A binder for the Fe-S assembly protein IscX from Chloroflexota faces a mixed chemical problem. The site is a patch of helices and loops where hydrophobic side chains lie among acidic ones. Covering the greasy parts is usually rewarding, but a carboxylate that loses its water needs new hydrogen-bond partners.

The target sequence: MSINPPANSLYWEATYAIARCLRETYPEMDVETVGFGQLLELVTALPGFADDPALANEAILNDILREWFEETHNE

The starting binder, a 122-residue nanobody: QVQLQESGGGLVQPGGSLRLSCSASGSISKIYLMGWYRQALGKQRELVANIGSFGTINYIDSVKGRFTISRDNAKNMVYLQMNSLKPEDTAVYFCNALADISIDVIELQNYWGQGTQVTVSS

The predicted pose of the binder on its target:
Amino acid sequence: MSINPPANSLYWEATYAIARCLRETYPEMDVETVGFGQLLELVTALPGFADDPALANEAILNDILREWFEETHNE
Amino acid sequence: QVQLQESGGGLVQPGGSLRLSCSASGSISKIYLMGWYRQALGKQRELVANIGSFGTINYIDSVKGRFTISRDNAKNMVYLQMNSLKPEDTAVYFCNALADISIDVIELQNYWGQGTQVTVSS
């Protein structure tokens, strides 16, 4: 049993883990068409998401989207 | 710029039902999420349920199967049907909207109603 939190417990600050989960969940999504509103719904619907949706902010959402884009395009 | 107005709170016996309503008005560019939070005396405010404009719904575990959230996007209304109420559900319920108030640059803002009291007691 891990002494760390479960790997699928996602909080806003884990932006790289969130981006990976989005990549895995939506492998064919065109990330360039995803606005922040849609991103909010996609993240909060992830099975392991455990944070408060009201704590989302522009910087965190931008970081998630940038990482998701980079993983899709191998940048 | 966005005003939220709740209604539907009250006093009810255990096992009873209440329906909360919340309307959003004002300078609304886009509301991404609407939902309900609650705060019991001496506790931190907690999410109860939310619903997105694409229809995504989330509930906390303690209300699943008893509460139903729904949304009328054309009217900017959100509703919370609360069934099988328990004393533990006693709290002030706040409507929340997470909205973008700009069309050019993303400016996310949380808007909160003033709250409506729900009391479940015998």

All structures and effects on binding here are computed estimates, and none has been tested experimentally. Residues are numbered sequentially along each chain, not by an antibody scheme.

At the start, the binder's CDR2 loop gathers around target Glu41, while CDR1 and CDR3 cover target Phe36 and Leu40. Tyr37, in the binder's framework, hydrogen-bonds to target Asp52 and the backbone of Ala54. Each variant is built on, and compared with, the best design so far: the incumbent.

## Rings at 54 and 98

How would you describe the impact of p.Phe54His/p.Leu98Phe on binding?

Result: Negative, the models predict. In the incumbent, CDR2's Phe54 rests against target Gln38 and Glu41, and CDR3's Leu98 against target Leu40. Histidine is more polar and phenylalanine bulkier than what each replaces, but the variant cannot be placed reliably, so its contacts are unknown.

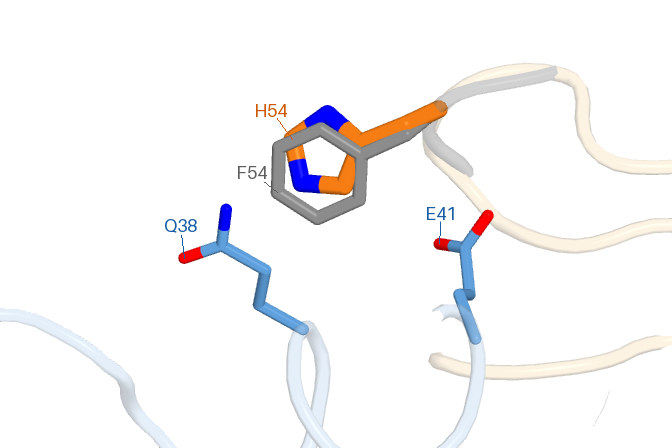
The p.Phe54His swap, overlaid on the incumbent's pose, with the old side chain gray, the new one orange and target Gln38 and Glu41 blue. In every panel, a dashed line is a polar contact in that particular model; only those that persist from model to model count as bonds in the text.

## Charges and a ring

If I introduce p.Ser53Lys/p.Ile106Phe/p.Leu108Glu, does binding go down?

Result: Yes, it is predicted to drop. Binder Ser53 bonds through its backbone to target Glu41, while binder Ile106 and Leu108 touch target Phe36 and Asn57, respectively. No dependable pose emerges. A new glutamate may be unwelcome on this acidic surface, though any of the swaps could be responsible.

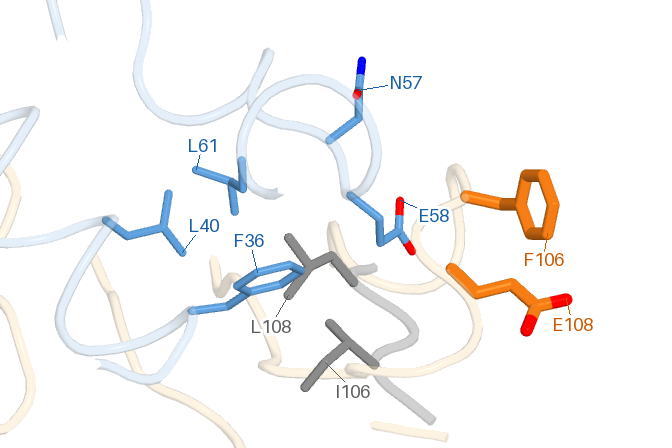
The p.Ile106Phe/p.Leu108Glu swaps on the incumbent's pose, near target Phe36, Asn57 and Glu58.

## Positions 33 and 104

Does p.Leu33Ile/p.Asp104Gly reduce the binder's affinity for the target?

Result: Yes, it reduces the computed affinity. CDR1's Leu33 only grazes target Glu41 and Pro53, and CDR3's Asp104 has no consistent partner. The variant's placement is uncertain, and the contacts do not explain the loss.

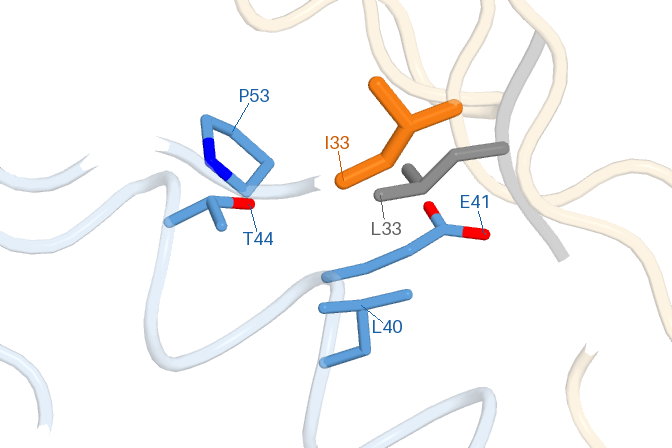
The p.Leu33Ile swap beside target Leu40, Glu41 and Pro53.

## The CDR2 glycines and position 108

What is the impact of p.Gly52Leu/p.Gly55Glu/p.Leu108Asn?

Result: Negative, by prediction, with no clear binding pose. Both binder glycines skim target Glu41, so added side chains might crowd it or, with glutamate, repel it. The binder also gives up the leucine that leans on target Asn57.

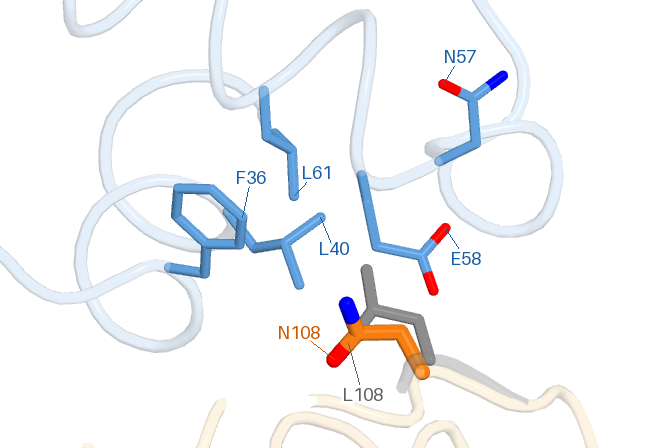
The p.Leu108Asn swap on the incumbent's pose, near target Phe36, Asn57 and Leu61.

## Polar side chains at 52, 106 and 107

If I introduce p.Gly52Arg/p.Ile106Gln/p.Glu107Ser, does binding go down?

Result: Yes, modelled binding drops. Putting arginine near target Glu41 and removing an acid near target Glu58 sound attractive, yet the variant finds no convincing placement. Arginine may not fit, or glutamine may cover target Phe36 less well than isoleucine.

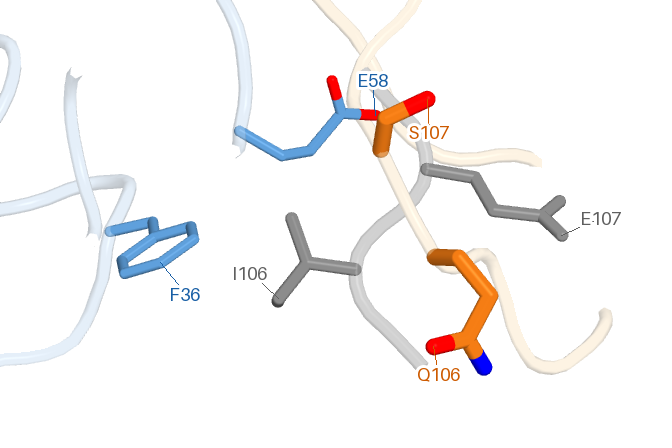
The p.Ile106Gln/p.Glu107Ser swaps on the incumbent's pose, with target Phe36 and Glu58.

## Neighbors in CDR2

Does p.Phe54Ala/p.Gly55Pro/p.Thr56Ser reduce affinity?

Result: Yes, it is expected to. Binder Phe54 and Thr56 hold target Glu41 through backbone hydrogen bonds, helped by the threonine hydroxyl. Proline between them lacks an amide hydrogen and could distort the turn, though there is no trustworthy pose to confirm this.

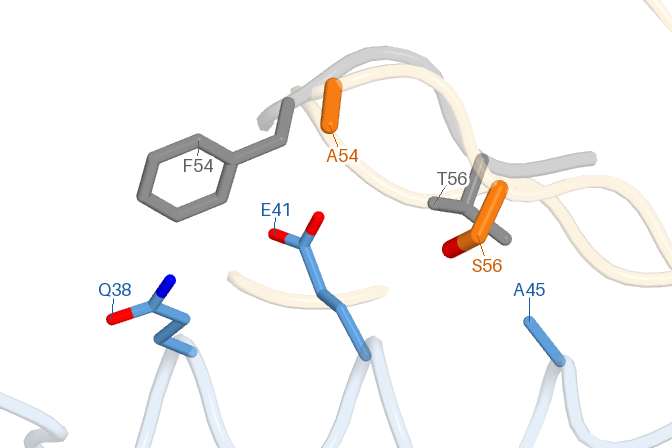
The p.Phe54Ala/p.Thr56Ser swaps beside target Gln38, Glu41 and Ala45.

## Moving a hydroxyl

How would you describe the impact of p.Phe54Thr/p.Thr56Ile/p.Asn58Gln?

Result: Negligible, the models suggest, so the incumbent stays. Binder Ile56 still touches target Glu41 but loses threonine's hydrogen bonds, while the new Thr54 adds a side-chain bond to that carboxylate. The longer Gln58 reaches the backbone of target Thr44. Gains and losses plausibly cancel.

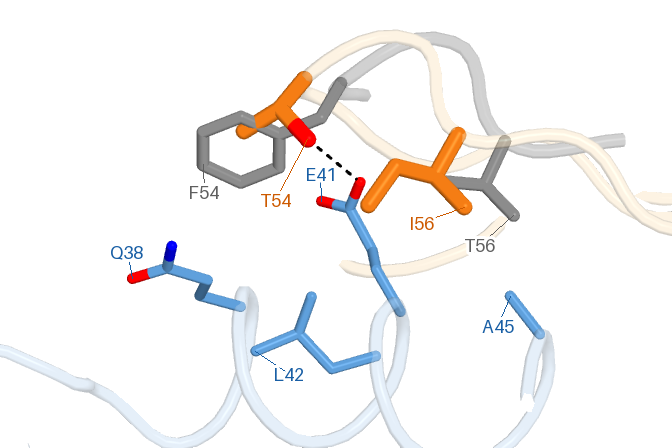
The p.Phe54Thr/p.Thr56Ile swaps around target Gln38, Glu41 and Ala45.

## Lysine, serine and tryptophan

If I introduce p.Gly52Lys/p.Thr56Ser/p.Leu108Trp, does binding go down?

Result: Yes, predicted binding falls, and the pose is unresolved. Beside target Glu41, lysine adds bulk and serine removes a methyl group. Tryptophan replaces the leucine at target Asn57, but its effect cannot be separated from theirs.

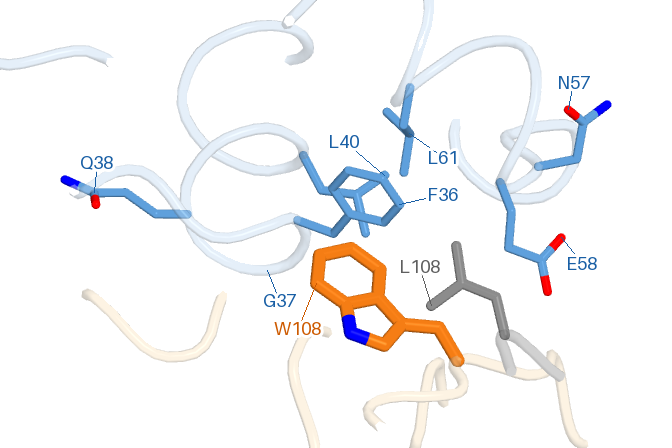
The p.Leu108Trp swap on the incumbent's pose, near target Phe36, Leu40, Asn57 and Leu61.

## Positions 54 and 110

Does p.Phe54Leu/p.Asn110Tyr reduce affinity?

Result: Yes, the modelled affinity is lower. CDR3's Asn110 hydrogen-bonds to the backbone of target Ala54, a link tyrosine may be too long to keep. Leucine also removes the ring lying against target Gln38. The new contacts cannot be assigned.

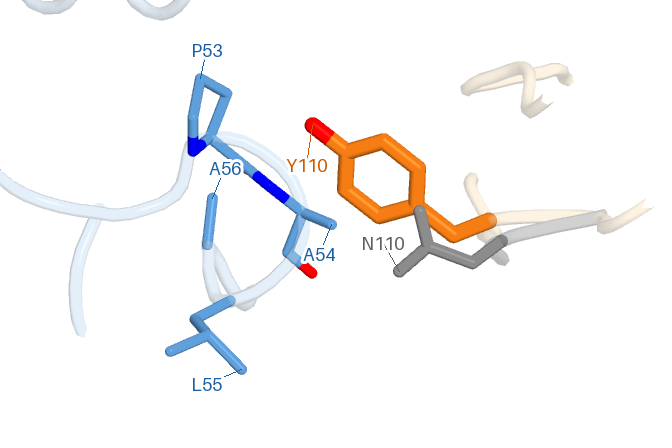
The p.Asn110Tyr swap on the incumbent's pose, beside target Pro53, Ala54 and Ala56.

## An aliphatic swap in each loop

What is the impact of p.Ser29Leu/p.Ser53Ile/p.Ile106Leu?

Result: Negative, as computed, with no settled pose. Binder Ser29 has no regular target contact, and the swap at 106, beside target Phe36, is conservative. Isoleucine at 53 is a plausible culprit, since it puts a greasy branch by target Glu41.

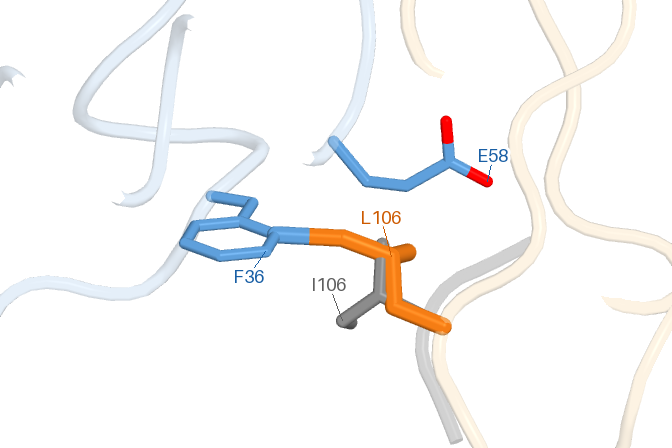
The p.Ile106Leu swap with target Phe36 and Glu58.

## Larger residues at 52 and 53

If I introduce p.Gly52Tyr/p.Ser53Leu, does binding go down?

Result: Yes, it is expected to drop. Both swaps enlarge small binder residues next to target Glu41. The variant has no reliable placement, perhaps because the loop can no longer approach the carboxylate.

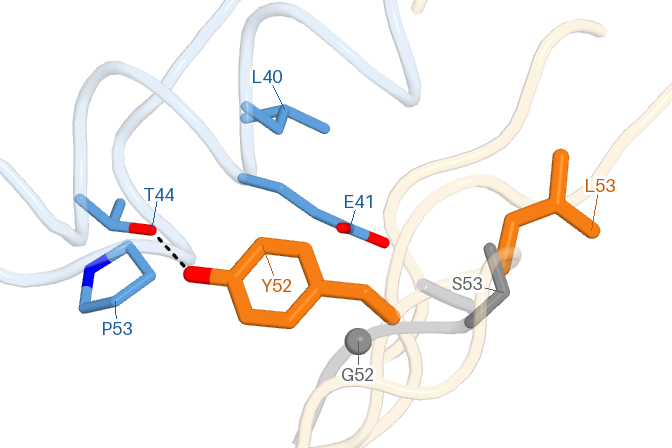
The p.Gly52Tyr/p.Ser53Leu swaps near target Leu40, Glu41 and Thr44.

## Positions 56 and 110

Does p.Thr56Asn/p.Asn110Met reduce affinity?

Result: Yes, it lowers the predicted affinity. The original side chains hydrogen-bond to target Glu41 and the Ala54 backbone, respectively. Asparagine changes the donor geometry and methionine offers no donor, which may be why no firm pose appears.

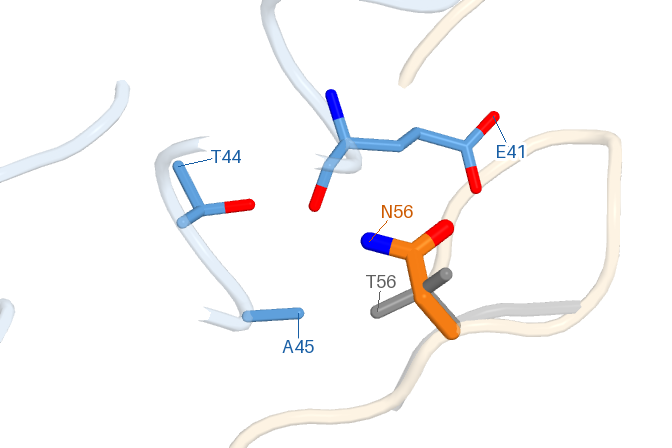
The p.Thr56Asn swap on the incumbent's pose, with target Glu41, Thr44 and Ala45.

## The CDR3 leucines

How would you describe the impact of p.Leu98Met/p.Leu108Tyr?

Result: Strongly positive, the models predict, and this variant becomes the incumbent. Binder Met98 keeps leucine's contact with target Leu40 and extends to Pro53 and Ala54. Where binder Leu108 touched target Asn57, Tyr108 lies across target Phe36, Gly37, Leu40 and Leu61. A flexible chain and a broad ring seem to cover this hydrophobic surface more fully, though neither can take sole credit.

Nearby contacts shift too. Binder Tyr32 trades target Leu40 for Gln38, which binder Phe54 releases, and binder Leu33 takes over from Leu47 against target Pro53.

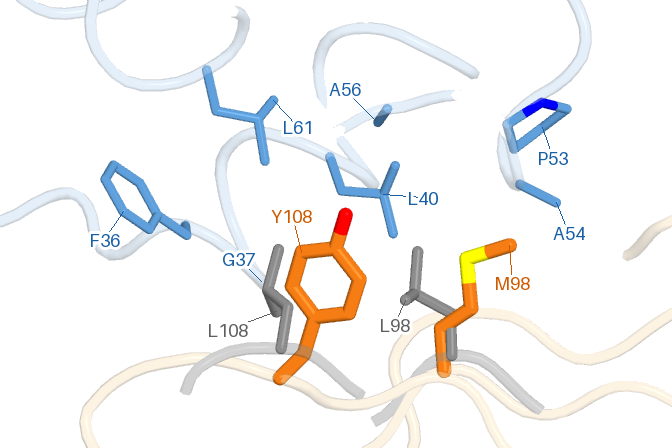
The p.Leu98Met/p.Leu108Tyr swaps, with the old binder laid onto the new pose, among target Phe36, Leu40, Pro53, Ala54 and Leu61.

## Shuffling glycines

If I introduce p.Gly52Val/p.Ser53Gly/p.Glu107Gly, does binding go down?

Result: Yes, predicted binding drops sharply, and the pose becomes uncertain. In the new incumbent, Ser53 bonds to target Glu41 through both backbone and hydroxyl. Glycine removes that hydroxyl, and valine may crowd the loop. Any relief from removing binder Glu107, close to the like-charged target Glu58, fails to compensate.

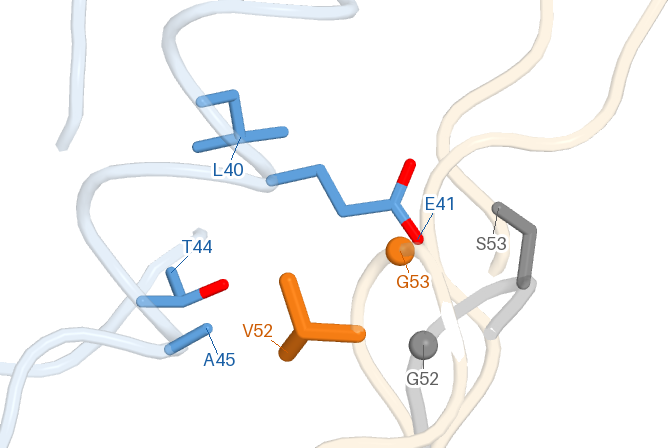
The p.Gly52Val/p.Ser53Gly swaps on the incumbent's pose, near target Leu40, Glu41 and Thr44.

## Arginine at 52, leucine at 108

Does p.Gly52Arg/p.Tyr108Leu reduce affinity?

Result: Yes, it greatly reduces the computed affinity, leaving no credible pose. The binder loses the ring spanning target Phe36, Leu40 and Leu61, and gains a long side chain where glycine brushed target Glu41. Either could account for the damage.

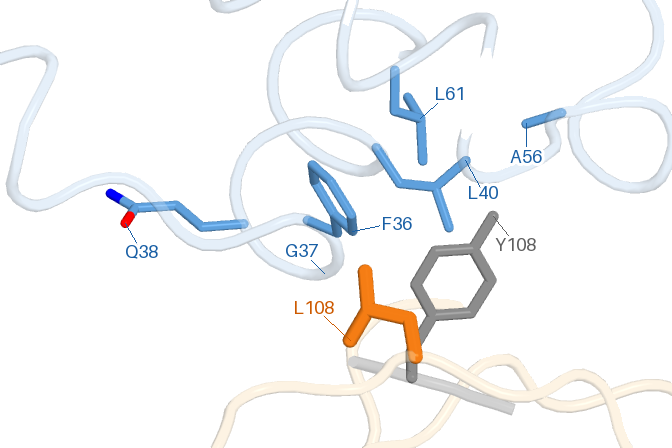
The p.Tyr108Leu swap on the incumbent's pose, with target Phe36, Gly37, Leu40 and Leu61.

## Positions 32, 58 and 106

What is the impact of p.Tyr32His/p.Asn58Lys/p.Ile106Leu?

Result: Positive, by prediction, and all three swaps join the incumbent. CDR1's His32 keeps tyrosine's contacts with target Gly37 and Gln38 and adds Glu41. CDR2's Asn58 hardly reached target Thr44, whereas Lys58 hydrogen-bonds to the backbones of target Thr44, Leu46 and Phe49. An amine on a long tether is well suited to such a cluster of carbonyls.

Binder Ile106 had no stable contact in the outgoing incumbent. Leu106 sits against target Gly35 and pairs backbone to backbone with target Phe36. The same swap appeared in an earlier losing variant, so its own worth remains unclear.

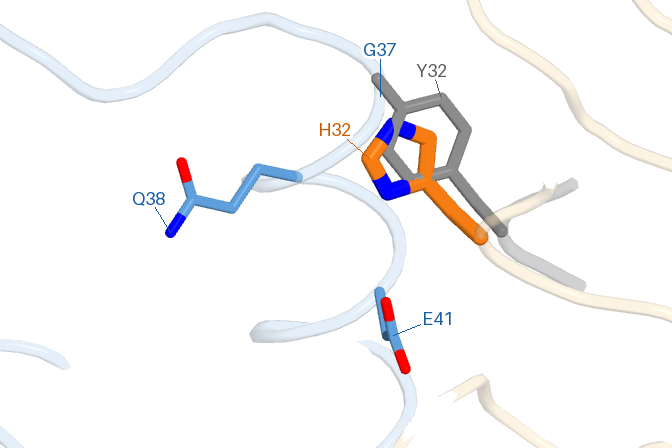
The p.Tyr32His swap beside target Gly37, Gln38 and Glu41.

## Conservative swaps at 53 and 98

If I introduce p.Ser53Thr/p.Met98Leu, does binding go down?

Result: Yes, modelled binding drops steeply. Binder Thr53 preserves the hydrogen bonds to target Glu41, but Leu98 touches only target Leu40, giving up Pro53 and Ala54. Binder Tyr37 also loses its bond to the target's Ala54 backbone.

A new bond from binder Tyr108 to the backbone of target Ala56, and contact between binder Asn110 and target Ala54, do not make up the difference. The contacts point to the loss of methionine, although threonine may contribute.

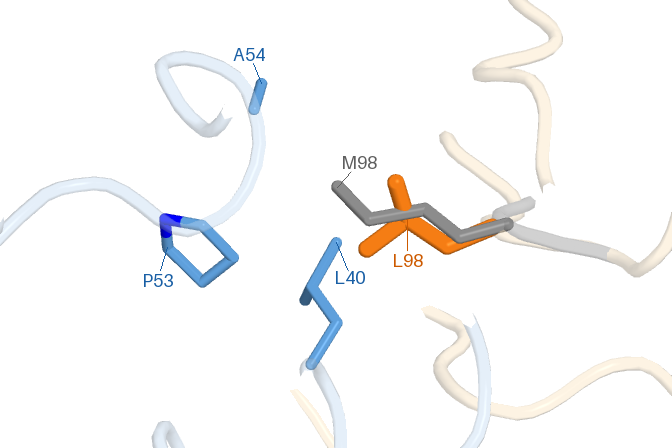
The p.Met98Leu swap with target Leu40, Pro53 and Ala54.

## What this target wants

The best design carries p.Tyr32His/p.Asn58Lys/p.Leu98Met/p.Ile106Leu/p.Leu108Tyr. It is predicted to bind far better than the starting nanobody, with moderate confidence in the modelled interface.

Its sequence: QVQLQESGGGLVQPGGSLRLSCSASGSISKIHLMGWYRQALGKQRELVANIGSFGTIKYIDSVKGRFTISRDNAKNMVYLQMNSLKPEDTAVYFCNAMADISIDVLEYQNYWGQGTQVTVSS

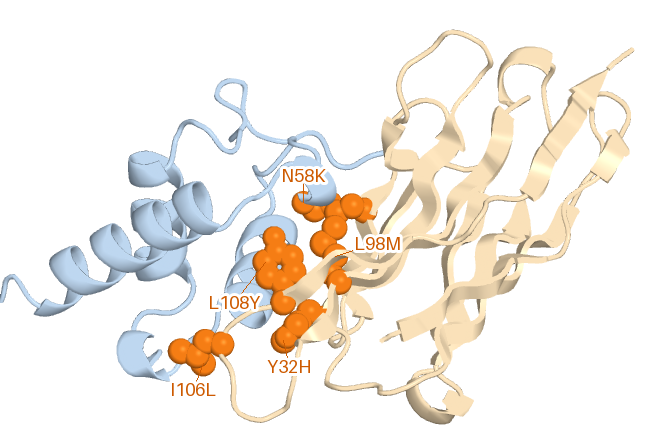
The final complex, with the target pale blue, the binder pale orange and side chains that differ from the start shown as orange spheres.

The predictions favor broad coverage of the target's hydrophobic patch. That means a long, flexible side chain at binder position 98, reaching target Leu40, Pro53 and Ala54, and a tyrosine at 108, over target Phe36, Leu40 and Leu61. Around this core, they favor a long hydrogen-bond donor at binder position 58 for the target's backbone carbonyls, together with binder His32 and Leu106. These swaps arrive in groups, so their individual roles are inferred.

The favored designs also give partners to the acids they cover: binder Tyr37 for target Asp52, and the CDR2 backbone and Ser53 hydroxyl for target Glu41. The predictions argue against returning to leucine at binder positions 98 or 108, and against adding bulk to CDR2 at 52 or 53. Every variant that replaces binder Gly52 or Ser53 fares worse, though always alongside other swaps, and even a positive charge there brings no rescue. Target Glu41 appears to prefer a compact loop of well-placed hydrogen-bond donors.